The binder covers a mostly helical surface of a DNA-binding helix-turn-helix protein from unclassified Erysipelotrichaceae, where a hydrophobic patch is bordered by acidic and basic side chains. The binder is a nanobody, numbered sequentially along its chain rather than by an antibody convention. All structures and outcomes here are computed, not measured.

Target sequence: MRQRTKHPATELTGMKLRELREKAGMTLRELANRSMIDFTYIKKIELGVSDPSIITLDILLQAMDLNLQDFFDSEYEYNFLQIEGNSEKNDI

Starting nanobody: QVQLVESGGGLVQPRGSLRLSCAASGFTENIKFDSWYRQAPGKEREMVSTILNKRGGTNYSDSVKGRFTISRDNAKNTVYLHMNSLKPEDTAVYYCNAFRGSGSPWGQGTQVTVSS

Here is the predicted structure of the unmutated complex.
């Protein structure tokens, strides 16, 4: 098992997916049933343990009547500059 | 750009019925699903029911299954919560939410009080 450095984008994606599922009023079981994606895999995605493919993410979103545009057009910001550097270290 | 107005709250006796309405106005075309939430004094806001606009699927919290029904009238841009067999535990402020991604608005709430 290759150790992967946790990327904030994977963690944010998982957290946002969980938030959307809960807002849609769905349990993990219901989302698994409607998407035909394994319950345990969805749980790992939501926890930020698994990095979903774009296709997997789209399938999960479509089960909630959402698409990738809806997912990325949200109040959560993906800011990879903060991931690559420390904004407090601008004196470097 | 989307405004939500709840109505239909009030005082009702146990085992009574009530219908809440949530009328949406403005740019409603991107609403993906509508939800009812409730918040009793001193408690966290909790989900009650959701209706998906595209597929029409409905979801309910365990505490209201079999008693409450959510529905949507697309022509009126209005979501309803039909509440039957009301219990004192259903006493709360009821809020609607229209999910449209960024900027998913809330209504101001309508009080439901079930006498004990």
């Amino acid at each position: 098992m290759r150790q992967r450095t946790k990327h904030p984008a994977t963690e944010l994606t998982g957290m946002k997916l969980r938030e959307l599922r809960e807002k849609a009023g769905m349990t993990l079981r219901e989302l698994a049933n409607r998407s035909m994606i394994d319950f345990t895999y969805i749980k790992k995605i939501e926890l930020g343990v698994s990095d979903p493919s774009i296709i997997t993410l789209d399938i999960l979103l479509q089960a909630m009547d959402l698409n990738l545009q809806d997912f990325f057009d949200s109040e959560y910001e993906y800011n990879f500059l903060q991931i690559e550097g420390n904004s407090e270290k601008n004196d470097i | 750009q989307v405004q939500l107005v709840e109505s239909g709250g009030g005082l009702v006796q146990p085992r009574g019925s009530l219908r809440l309405s949530c009328a949406a106005s403005g740019f409603t075309e991107n609403i993906k699903f509508d939800s009812w939430y409730r918040q009793a004094p001193g408690k966290e806001r909790e989900m009650v029911s959701t209706i998906l606009n595209k597929r029409g699927g409905t979801n309910y919290s365990d505490s209201v299954k079999g008693r409450f029904t959510i529905s949507r009238d697309n022509a009126k841009n209005t979501v309803y919560l039909h509440m039957n067999s009301l219990k004192p535990e259903d006493t709360a402020v009821y809020y609607c939410n229209a999910f449209r991604g960024s900027g998913s608005p809330w209504g101001q709430g309508t009080q439901v009080t079930v006498s004990s």

At the start, the binder's CDR1 and CDR3 place Phe33 and Phe99 against target Lys23 and Leu66, while CDR2 reaches target Ala24 and Asp65. Each mutant is made from, and compared with, the best design so far, called the template. Substitutions are always in the binder.

The interaction made by the G57Y, G101F mutant is predicted to gain strength over the starting template. Neither glycine has a steady contact. In CDR3, Phe101 now rests on target Leu20, Leu66 and Asp70, while Tyr57 in CDR2 only grazes target Arg34. Covering the leucines with a ring is the likelier source of the gain, though the substitutions are not separated. Both are carried forward.

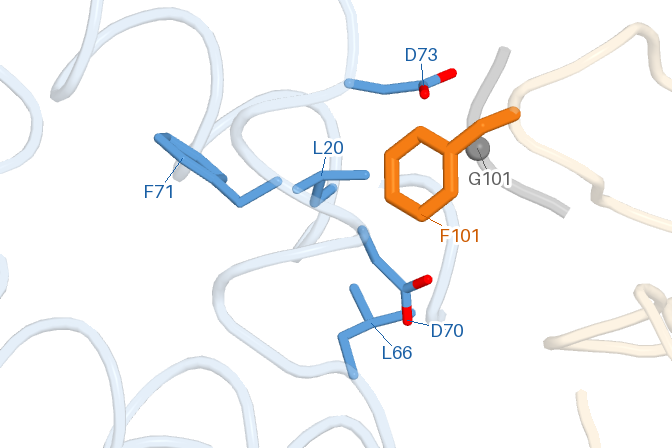
G101F near target Leu20, Leu66 and Asp70, with the old side chain gray, the new one orange and target residues blue. Here and below, any dashes link polar atoms that lie close in one sampled model; only those that persist from model to model count as bonds in the text.

With G56F and N59D, the modelled binder holds the target far less firmly, and no reliable pose emerges. In this CDR2 stretch, Gly56 skims target Asp65, and Asn59 hydrogen-bonds to target Arg34 and the Ala24 backbone. Aspartate cannot donate a hydrogen bond as the amide does, and the added ring may crowd the loop.

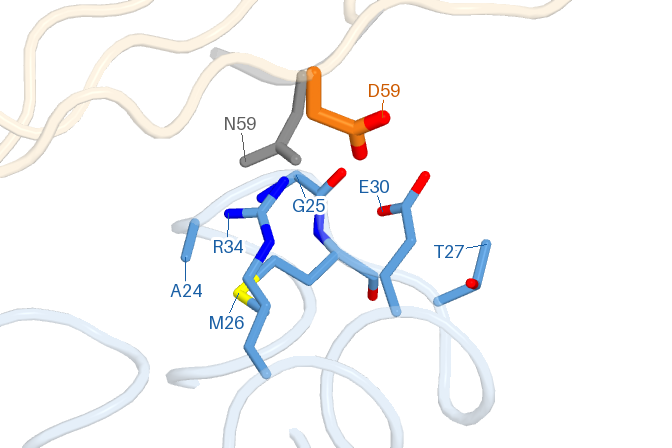
N59D laid onto the template's pose, near target Ala24, Gly25 and Arg34.

What F33P, S35G and T58L do is sharply reduce predicted binding, leaving the pose uncertain. The template's Ser35 and Thr58 are marginal contacts, but Phe33 lies against target Lys23, Ala24, Met64 and Leu66. Proline probably cannot fill that space and may distort CDR1.

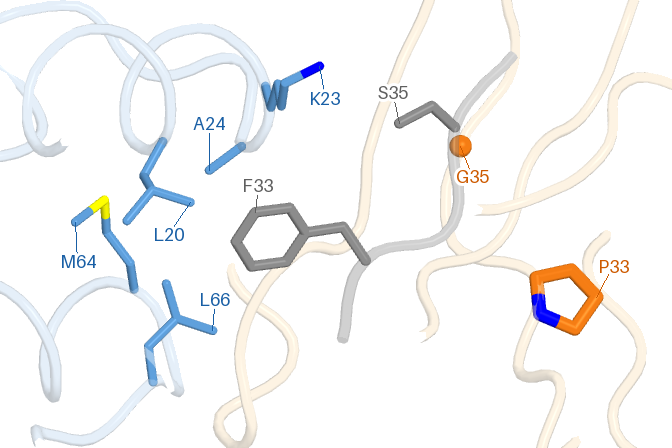
F33P and S35G laid onto the template's pose, near target Lys23, Ala24 and Leu66.

The computed affinity of the L52K, R55T mutant comes out far behind the template, without a dependable pose. In CDR2, Leu52 touches target Ala24, Met64 and Asp65, and Arg55 forms a salt bridge with Asp65. Threonine gives up that charge pairing, and lysine may be too long for position 52.

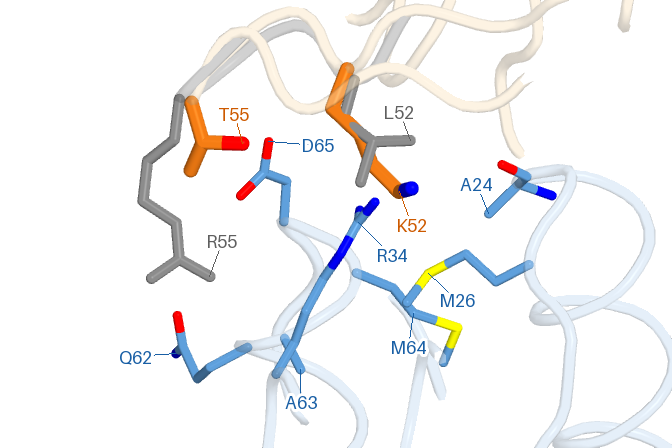
L52K and R55T laid onto the template's pose, near target Ala24, Met64 and Asp65.

For L52I with T58N, predicted binding deteriorates badly, and the binder cannot be placed with confidence. Isoleucine keeps leucine's hydrophobicity but branches nearer the backbone, while Thr58 only brushes target Arg34. The contacts do not explain so large a loss.

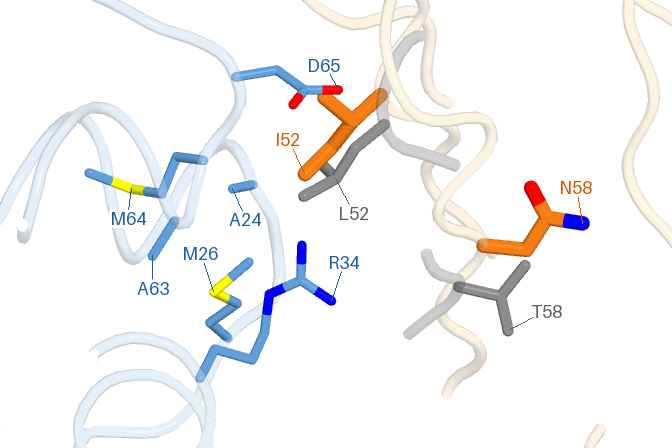
L52I and T58N near target Ala24, Arg34, Met64 and Asp65.

Given F33L, L52F and T58P, affinity is expected to fall steeply, with no settled pose. The mutant shrinks the side chain on target Leu66, enlarges the one beside target Met64 and puts a proline into CDR2. Any of these could spoil the fit.

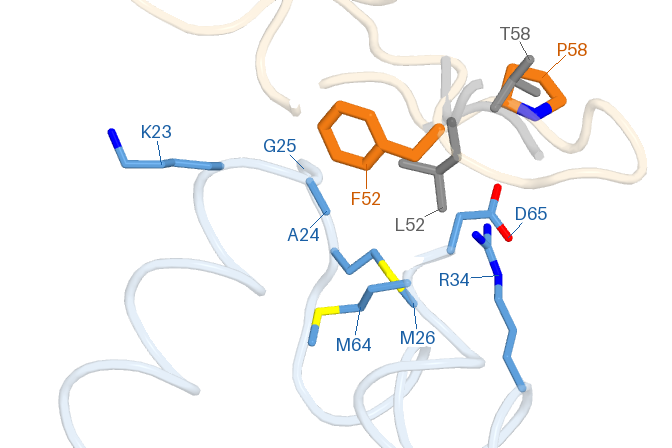
L52F and T58P laid onto the template's pose, near target Ala24, Arg34 and Met64.

The interaction made by the L52S, K54R, S104D mutant is predicted to be much stronger than the template's. Ser52 trades leucine's hydrophobic contacts for a hydrogen bond to target Asp65. Lys54 merely leans on Asp65, whereas Arg54 forms salt bridges with both it and target Asp70. In CDR3, position 104 goes from no steady contact to a salt bridge with target Lys23. Matching charges on both sides of the patch plausibly explains the gain, and all three substitutions enter the template.

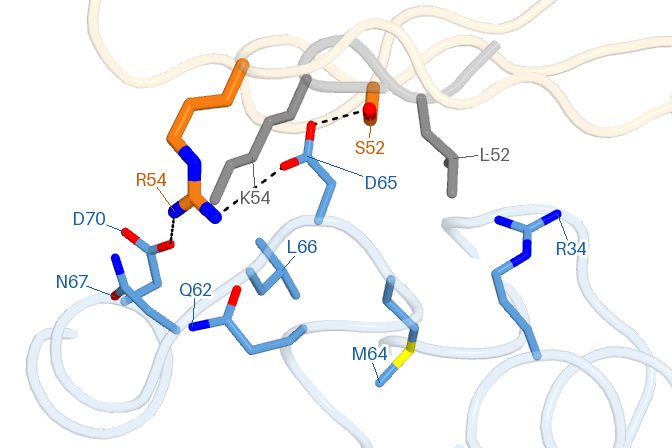
L52S and K54R near target Asp65, Leu66 and Asp70.

With N59Y and F101V, the modelled binder grips the target much less firmly. Tyr59 still touches target Gly25 but loses the hydrogen bonds to Ala24 and Arg34. Val101 meets only target Asp73, where the ring covered Leu20, Asp70 and Ser74. Binder Lys65 also loses its salt bridge with target Glu30. Both polar anchoring and hydrophobic cover appear to suffer.

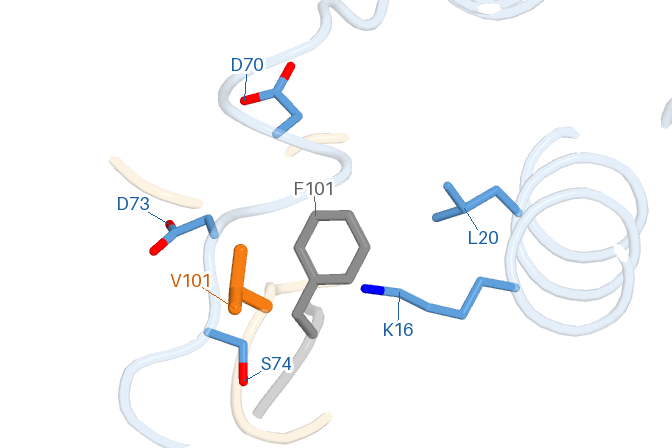
F101V near target Leu20, Asp70, Asp73 and Ser74.

T50P, G56D and Y57R together cut predicted binding severely and yield no trustworthy pose. In the template, Thr50 rests on target Ala24 and Tyr57 on target Ala63 and Asp65. Proline may disrupt the strand entering CDR2, and Asp56 would bring a like charge close to Asp65.

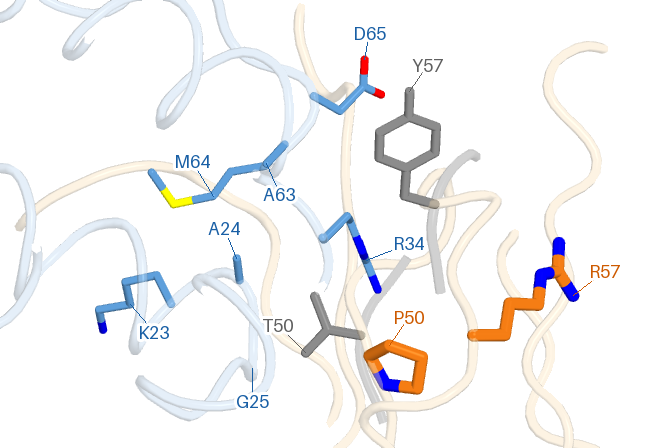
Y57R and T50P laid onto the template's pose, near target Ala24, Ala63 and Asp65.

Set against the template, the computed affinity of the R55T, T58N mutant comes out far behind. Thr55 hydrogen-bonds to target Asp65 but cannot replace arginine's salt bridge, and Asn58 loses a faint contact with target Arg34. Binder Arg54 also lets go of target Asp70, so weaker charge pairing is a reasonable explanation.

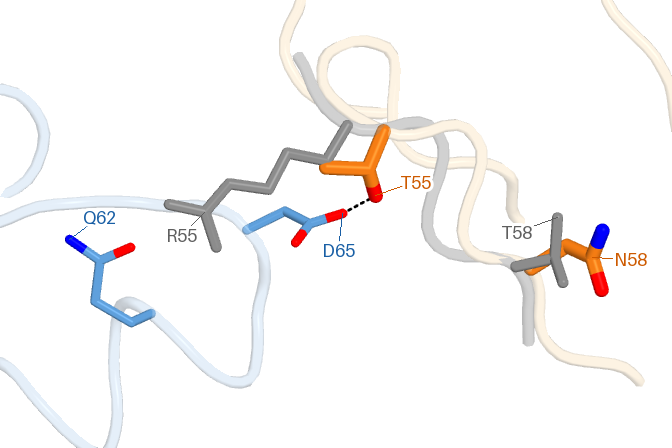
R55T and T58N near target Gln62 and Asp65.

For Y57Q with F101Y, predicted binding persists about unchanged. Gln57 stays against target Asp65 and replaces packing on Ala63 with a hydrogen bond to its backbone. Tyr101 keeps a ring on target Leu20 and adds a hydrogen bond to the Phe71 backbone. Preserving the ring may be why the pair is tolerated. The template stays as it is.

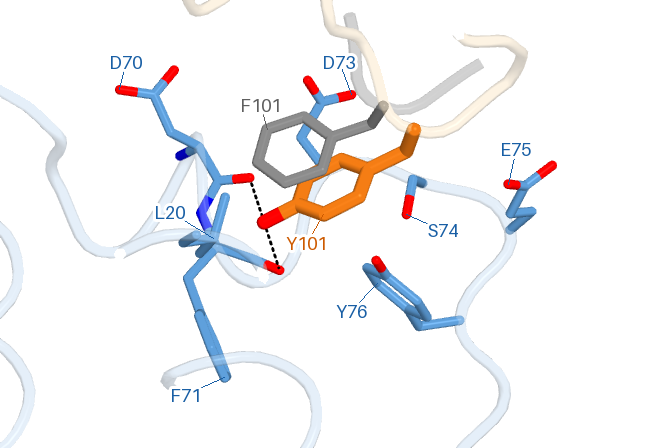
F101Y near target Leu20, Phe71, Asp73 and Tyr76.

Given G56R and R100S, affinity is expected to rise greatly. Where glycine hardly reached target Asp65, Arg56 packs against it and adds a salt bridge and a backbone hydrogen bond. Position 100 in CDR3 has no steady contact before or after, so the new charge pair is the likelier cause, although an indirect effect of Ser100 remains possible. Binder Lys32 gains contact with target Leu20 but loses its salt bridge with Asp70. Both substitutions are carried forward.

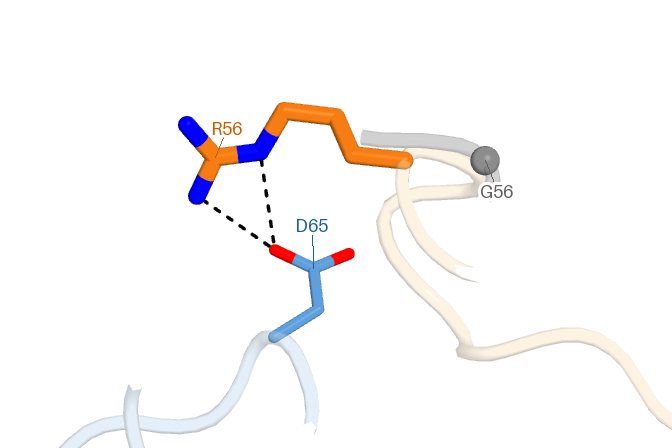
G56R beside target Asp65.

The interaction made by the R54N, R56N, D104W mutant is predicted to lose a great deal of strength. The asparagines remain near target Asp65, but the salt bridges from position 54 to Asp70 and from 56 to Asp65 disappear. Trp104 lies against target Lys23 without pairing with its charge. Neutral contact seems a poor replacement at these sites.

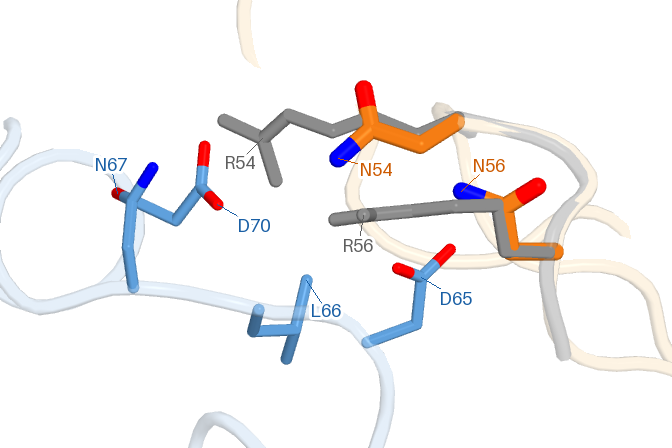
R56N and R54N near target Asp65 and Asp70.

With F33S, R56G and Y57P, the modelled binder holds on far less firmly and has no clear pose. The substitutions remove the ring on target Leu20 and Leu66, the arginine on Asp65, and a tyrosine that now sits against target Ala24, Met26 and Arg34. These losses probably compound.

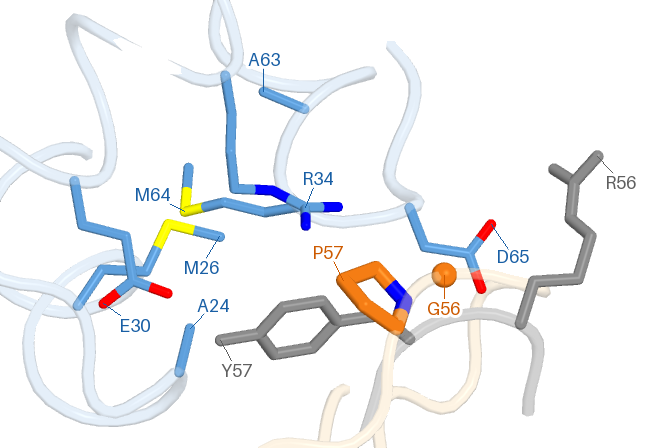
Y57P and R56G laid onto the template's pose, near target Ala24, Met26 and Asp65.

What S35T and N59D do is reduce predicted binding. Thr35 turns a glancing contact into a hydrogen bond to the backbone of target Lys23. Asp59, however, loses asparagine's hydrogen bonds to the backbone of target Ala24 and Gly25, and framework Met47 slips off Lys23. As with the earlier aspartate and tyrosine, the result suggests that position 59 benefits from an amide donor.

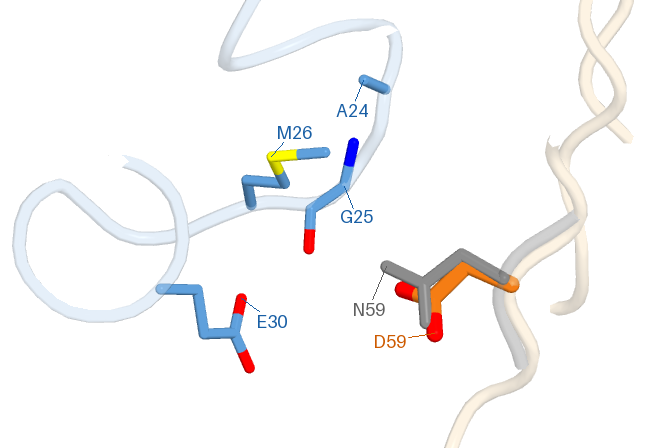
N59D near target Ala24, Gly25 and Glu30.

The computed affinity of the F33I, D104S mutant falls far behind, with the pose unresolved. Isoleucine is hydrophobic but may not span target Leu20, Lys23, Ala24 and Leu66 as the ring does. Ser104 forfeits the salt bridge with Lys23, though earlier templates hold a pose with that serine, which casts suspicion on position 33.

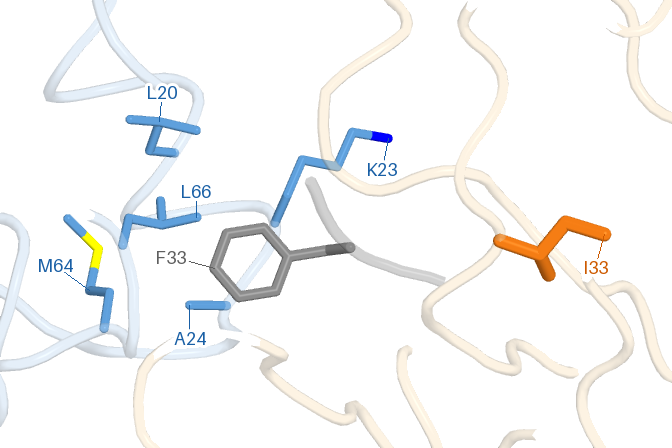
F33I laid onto the template's pose, near target Leu20, Lys23 and Leu66.

For S35A, R56H and Y57G, predicted binding deteriorates. Ala35 loses a marginal contact with target Lys23, His56 scarcely reaches target Asp65, and Gly57 gives up tyrosine's packing on Ala24, Met26 and Arg34. New backbone hydrogen bonds from binder Gly57 and Arg55 to Asp65 may soften the loss.

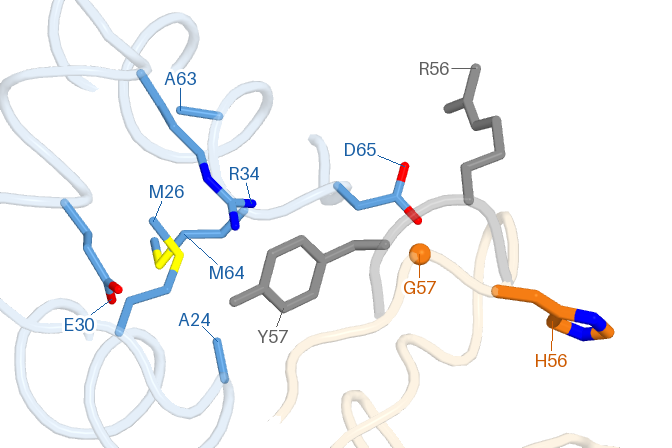
Y57G and R56H near target Ala24, Met26, Arg34 and Asp65.

The best design overall carries L52S, K54R, G56R, G57Y, R100S, G101F and S104D. It has a confidently modelled interface and is predicted to bind far better than the start.

Final nanobody: QVQLVESGGGLVQPRGSLRLSCAASGFTENIKFDSWYRQAPGKEREMVSTISNRRRYTNYSDSVKGRFTISRDNAKNTVYLHMNSLKPEDTAVYYCNAFSFSGDPWGQGTQVTVSS

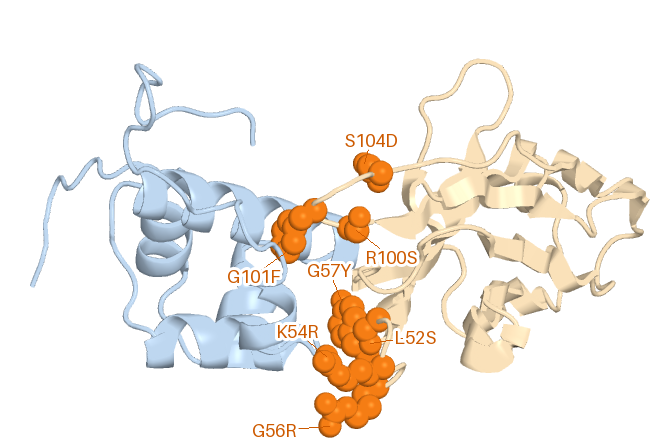
The whole final complex, with the target pale blue, the binder pale orange and side chains that differ from the start as orange spheres.

Since substitutions always come in groups, individual preferences are inferences. The predictions favor aromatic side chains at binder positions 33, 99 and 101, covering the patch around target Leu20, with tyrosine apparently tolerated at 101. They favor opposite charges around the rim: Arg54 for target Asp70, Arg56 for target Asp65 and Asp104 for target Lys23. A small hydroxyl at 52 suits Asp65, and the Asn59 amide suits the exposed backbone of target Ala24 and Gly25. Tyr57 adds packing nearby, although an earlier template tolerates glutamine there. The changes to avoid are shrinking the rings at 33 or 101, neutralizing the salt bridges, placing an acid at 56 or 59, and introducing proline into the contacting parts of CDR1 or CDR2.